# Mutating a nanobody against a NUDIX hydrolase

The target is a NUDIX hydrolase from Micrococcales: MPGDHRQDADGPRLIDARDDPPWLPPGSRAEIWASSAAPRPTGLVRLALRRDDAVFCAPREDGRLDLPTRAVAPDDPDGHGAARALARDILGEPGALTGPIGFVRNVVPDPDAGYPWPVPLAHFTLWAATGGPAVPGEWLPLAVDSPLRDQHWFPLLAS

The starting nanobody, numbered sequentially rather than by an antibody scheme: QVQLQESGGGLVQAGGSLRLSCAVSGSISGADAVGWYRQAPGKQREFVASIILAGWTNYRDSVKGRFTISRDNAKNTVYLQMNSLKPEDTAVYYCNAADARGAGGRGGDQYWGQGTQVTVSS

All structures here are computed, and every binding effect is a prediction rather than a measurement.

1. The first mutant takes binder glycine 55 to valine and aspartate 99 to glutamate; the originals graze target Pro74 and Arg60, respectively. Binding drops sharply, per the model. No reliable pose emerges to explain why, and the starting design remains the running best.

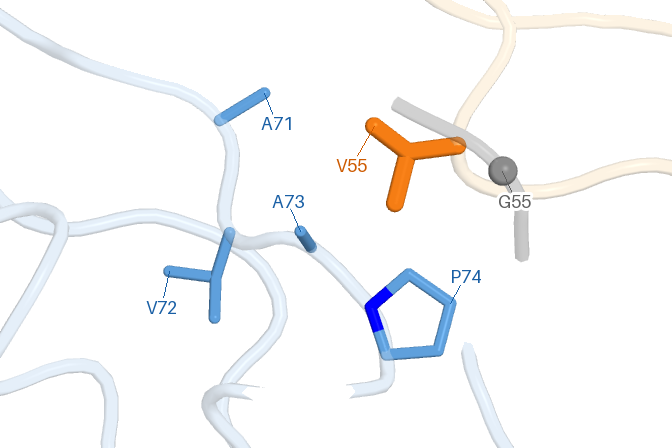
Glycine 55 to valine near target Ala71 to Pro74, with the old residue gray, the new one orange and the target blue. The close-ups each come from a single predicted structure, whose polar contacts are dashed; the text follows the consensus of the predictions, so the two can differ.

2. Glycine 30 to arginine and glycine 55 to tyrosine replace light contacts with target Arg60 and Pro74. Predicted affinity after these mutations is greatly reduced. The binder cannot be placed with confidence. Position 55 may have little room for a side chain, though neither mutant tests it alone.

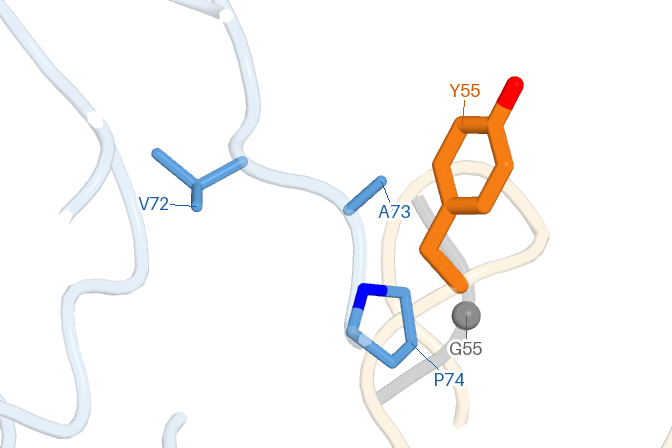
Glycine 55 to tyrosine beside target Val72, Ala73 and Pro74.

3. Alanine 54 to arginine comes with alanine 100 to leucine. Binder Ala54 rests on target Ala71, while Ala100 lies against target Trp117 and hydrogen-bonds to it through its backbone. As a result of the mutations, computed affinity decreases steeply. There is no dependable pose; both sites may prefer small residues.

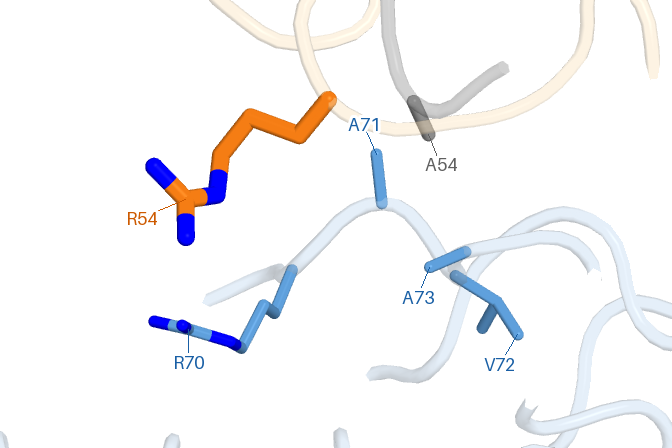
Alanine 54 to arginine near target Arg70 to Ala73.

4. Isoleucine 52 to threonine alters a contact with target Pro116 and Trp117, and alanine 103 to serine alters faint ones with target Trp23, Asn106 and His152. Per the model, the pair probably impairs recognition. Binder Thr52 keeps the same partners, and the Ser103 backbone hydrogen-bonds to target Trp23 and His152. A smaller, more polar threonine may cover the proline and tryptophan rings less well.

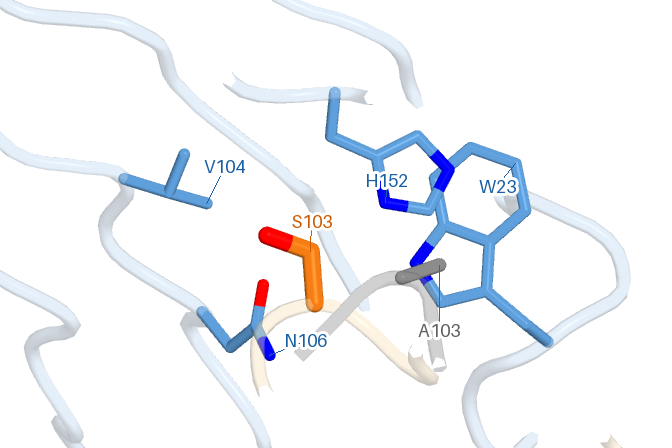
Alanine 103 to serine among target Trp23, Val104, Asn106 and His152.

5. Serine 50 to aspartate and glycine 105 to alanine change residues that both brush target Tyr115, the first also reaching target Pro116 and the second Trp23 and Trp117. Following these mutations, modelled binding is much reduced. No trustworthy pose results, so a buried charge or a crowded loop is only a guess.

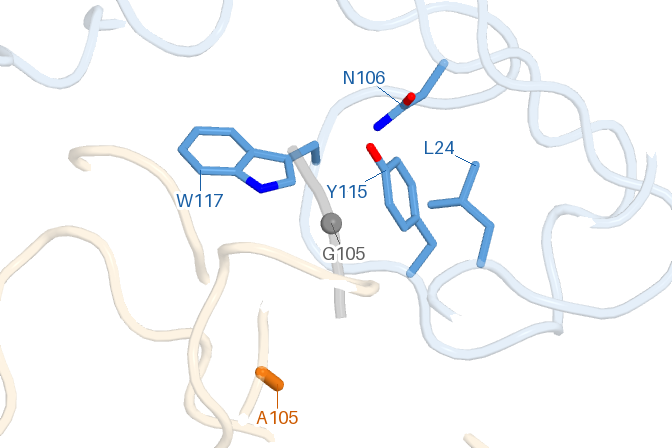
Glycine 105 to alanine, laid onto the earlier pose, near target Leu24, Asn106, Tyr115 and Trp117.

6. Serine 29 to phenylalanine accompanies glycine 104 to phenylalanine. The serine skims target Asp62, and the glycine skims target Asn106, Tyr115 and His152. Next to the running best, this mutant is predicted to bind far worse. Its placement is uncertain, perhaps because the added rings do not fit.

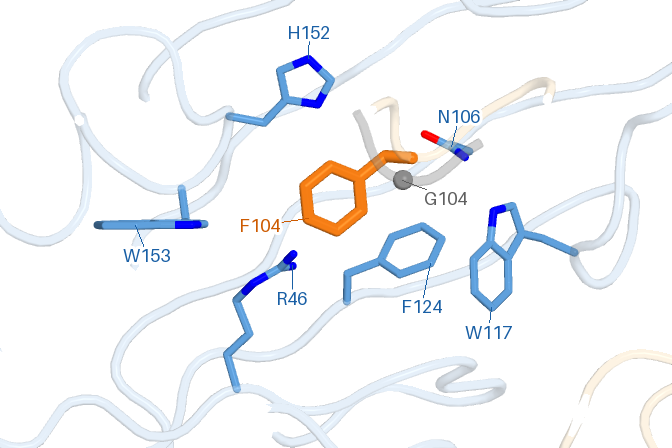
Glycine 104 to phenylalanine near target Asn106, Trp117, Phe124 and His152.

7. Next come isoleucine 28 to phenylalanine and tryptophan 56 to glutamine. Binder Ile28 has no steady partner; Trp56 lies against target Pro41, Ala73, Pro74, Trp117 and Pro118 and hydrogen-bonds to the target's Val72 backbone. Binding falls steeply, per the model. Binder Gln56 holds no lasting contact, and Phe28 only grazes target Glu61. The pose shifts, parting binder Phe47 from target Asp112 and Gly114, and binder Ile52 from target Pro116. The broad indole ring probably anchors this nonpolar patch in a way glutamine cannot.

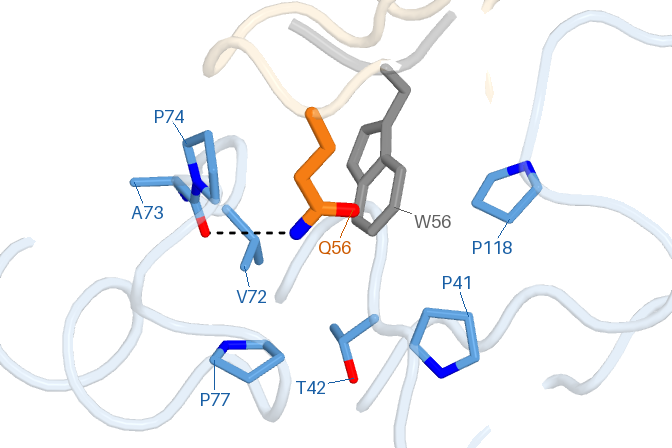
Tryptophan 56 to glutamine among target Pro41, Val72, Ala73, Pro74 and Pro118.

8. Serine 29 to arginine and alanine 54 to aspartate replace a faint contact with target Asp62 and a firmer one with target Ala71. Expected affinity afterward is reduced. Binder Arg29 meets target Glu61, and binder Asp99 gains a salt bridge to target Arg64, but Asp54 merely brushes target Ala73. Losing the Ala71 contact may outweigh the gains.

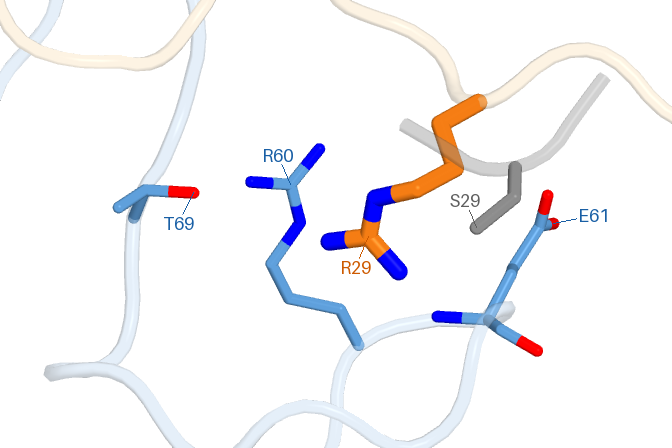
Serine 29 to arginine near target Arg60, Glu61 and Thr69, with the old binder laid onto the new pose.

9. Alanine 103 to glycine and glycine 107 to asparagine both fall in CDR3, the third binding loop. The alanine lightly touches target Trp23, Asn106 and His152; the glycine has no regular partner. As a result of the pair, predicted affinity increases. The binder's Gly103 backbone hydrogen-bonds to target Asn106, and Asn107 settles against target Trp23. Glycine's flexibility may help seat the loop, though either mutation could be responsible. Both carry forward in the new running best.

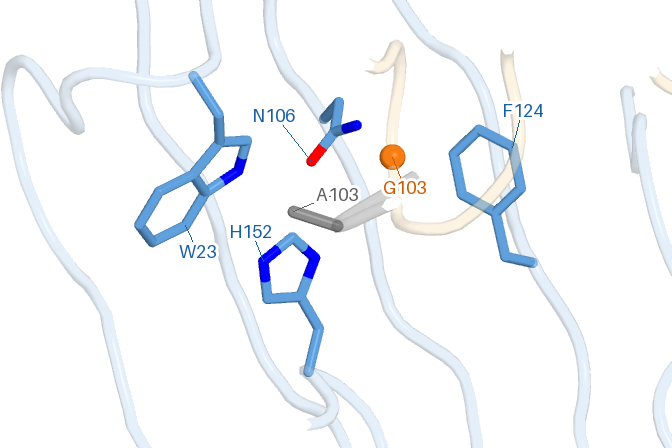
Alanine 103 to glycine near target Trp23, Asn106, Phe124 and His152.

10. Alanine 33 to aspartate changes a residue resting on target Pro116, and arginine 106 to glycine removes a side chain lying along target Trp23, Leu24 and Pro25. Per the model, this probably impairs recognition severely. No convincing pose is found; charge beside the proline and lost arginine packing are both plausible causes.

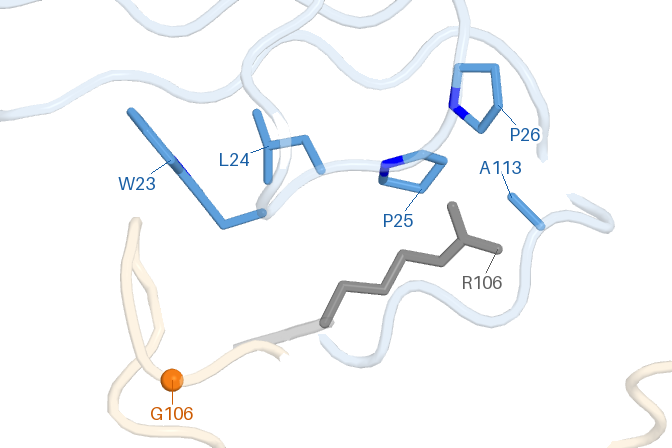
Arginine 106 to glycine, laid onto the earlier pose, beside target Trp23 to Pro26.

11. Alanine 33 to tryptophan and arginine 106 to methionine revisit those contacts with target Pro116 and Trp23 to Pro25. Following the mutations, computed binding is greatly reduced. Binder Trp33 still meets Pro116, but Met106 makes only a backbone-to-backbone hydrogen bond with target Trp23, and binder Trp56 loses target Trp117. Bulk at 33 may disturb neighboring packing, and methionine seems a poor substitute for arginine.

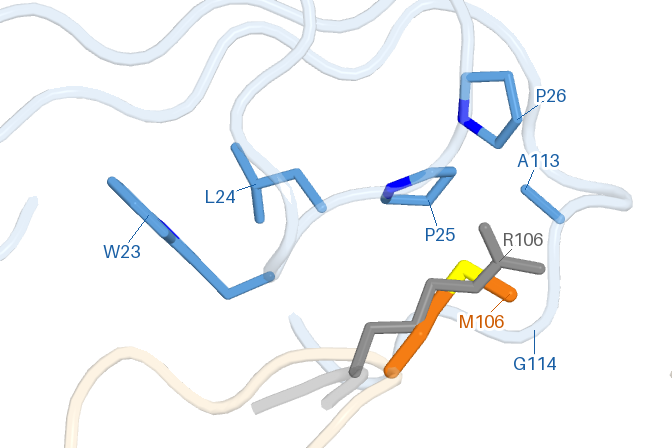
Arginine 106 to methionine near target Trp23 to Pro26, Ala113 and Gly114.

12. Alanine 100 to leucine, at the contact with target Trp117, joins arginine 106 to histidine, at target Trp23 to Pro25. Next to the running best, the mutant is expected to bind worse. Binder Leu100 touches target Pro116 and Trp117 but lacks alanine's backbone hydrogen bond. Binder His106 has no stable contact, and Trp56 again loses target Trp117. Arginine's long, flat-tipped side chain may suit its site better than any replacement tried.

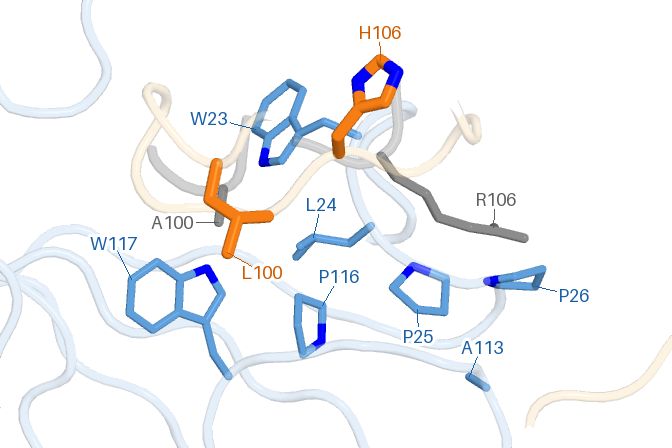
Arginine 106 to histidine and alanine 100 to leucine, with target Trp23 to Pro26, Pro116 and Trp117.

13. Alanine 54 to asparagine pairs with glycine 104 to asparagine. The alanine sits on target Ala71; the glycine now skims target Trp23 and Tyr115 to Trp117. Binding drops, per the model. Yet binder Asn54 keeps Ala71 and hydrogen-bonds to its backbone, while Asn104 meets target Trp23 and hydrogen-bonds to target His152. These contacts do not explain the loss.

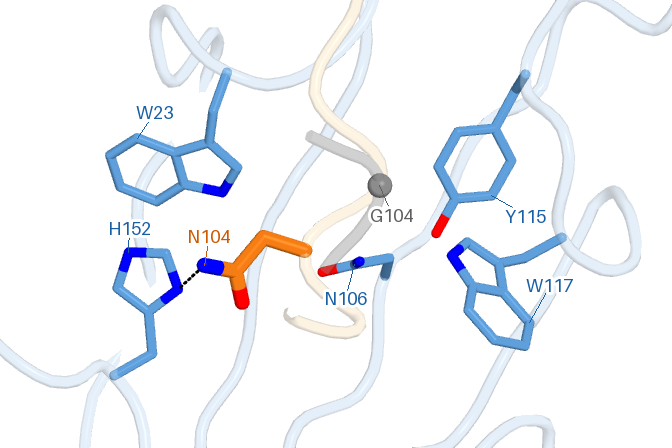
Glycine 104 to asparagine among target Trp23, Asn106, Tyr115, Trp117 and His152.

14. Glycine 102 to aspartate and aspartate 109 to proline replace marginal contacts, the first with target Trp23, Arg46 and His152, the second with target Arg64. As a result, modelled affinity increases. Binder Asp102 forms salt bridges with target Arg60 and Arg64, and binder Arg101 gains a hydrogen bond to target Thr69. Charge pairing is the likely reason, although Pro109, with no steady target contact, could help by stiffening the loop. Both mutations join the running best.

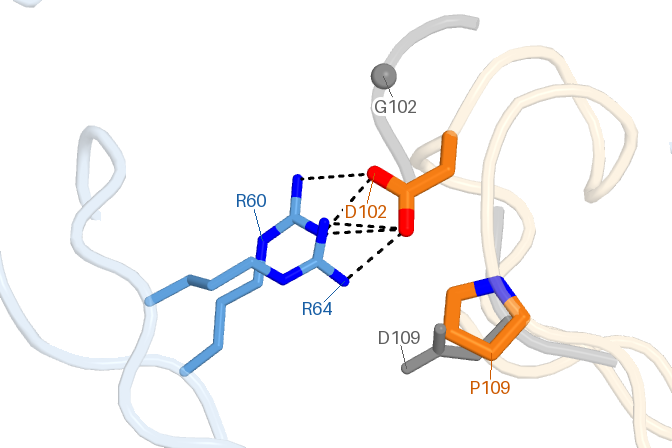
Glycine 102 to aspartate and aspartate 109 to proline, with target Arg60 and Arg64 and the old binder laid onto the new pose.

15. Alanine 33 to valine, at target Pro116, comes with arginine 101 to serine. The arginine lies against target Leu44, Thr69 and the like-charged Arg60, hydrogen-bonding to Thr69 and forming a salt bridge with target Glu61. Per the model, recognition is probably much impaired. Binder Val33 keeps Pro116, Ser101 hydrogen-bonds to target Arg46 and Arg60, and Gly103 gains backbone bonds to target Asn106 and Tyr115. However, binder Asp102 loses its salt bridges, and Asp99 nears the like charge of target Asp62. Arg101 may hold the loop where its charges pair well.

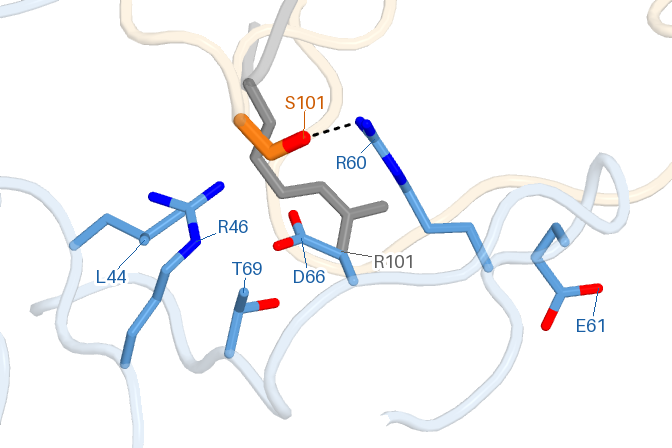
Arginine 101 to serine among target Leu44, Arg46, Arg60, Glu61 and Thr69.

16. Glycine 55 to leucine accompanies asparagine 58 to leucine. The glycine grazes target Pro74, and the asparagine hydrogen-bonds to the backbone of target Tyr115, Pro116 and Trp117. Following these mutations, predicted binding is sharply reduced. No reliable pose remains. Leucine's side chain cannot make asparagine's hydrogen bonds, but bulk at 55 could equally be responsible.

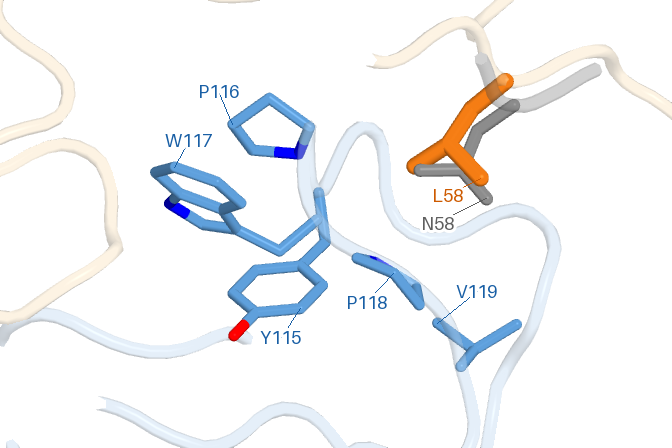
Asparagine 58 to leucine beside target Tyr115 to Val119.

The best design overall is mutant 14, predicted to bind far better than the start, with a confidently modelled interface. It carries glycine 102 to aspartate, alanine 103 to glycine, glycine 107 to asparagine and aspartate 109 to proline.

Its sequence: QVQLQESGGGLVQAGGSLRLSCAVSGSISGADAVGWYRQAPGKQREFVASIILAGWTNYRDSVKGRFTISRDNAKNTVYLQMNSLKPEDTAVYYCNAADARDGGGRNGPQYWGQGTQVTVSS

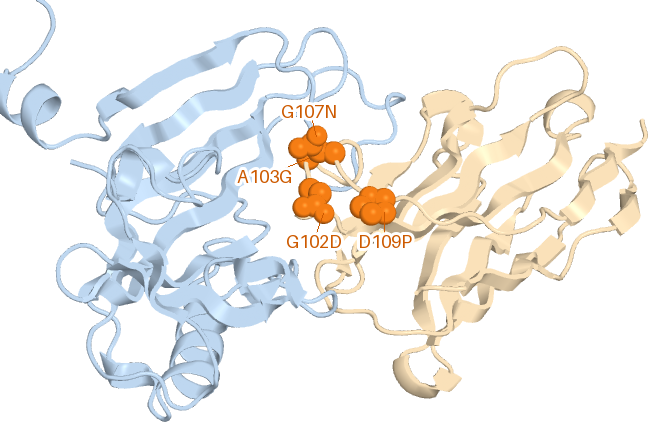
The final complex, with the target pale blue, the binder pale orange and the side chains that differ from the start as orange spheres.

The predictions favor a binder that grips the target's proline-rich surface around Trp117 with a large aromatic at 56, a hydrophobic residue at 52, an amide at 58 to bond with the target backbone, and small alanines at 33, 54 and 100. In CDR3, they favor arginine at 101 facing target Glu61, acids at 99 and 102 facing the target's Arg60 and Arg64 patch, a flexible glycine at 103, and Arg106 and Asn107 against target Trp23.

They disfavor adding bulk or charge at those alanines, putting side chains on binder glycines 55, 104 and 105, and replacing binder Trp56, Asn58, Arg101 or Arg106. Because the mutations all come in pairs, each preference is an inference. Extra hydrogen bonds alone do not ensure better predicted binding; the favored mutants add contacts while keeping the core of the interface in place.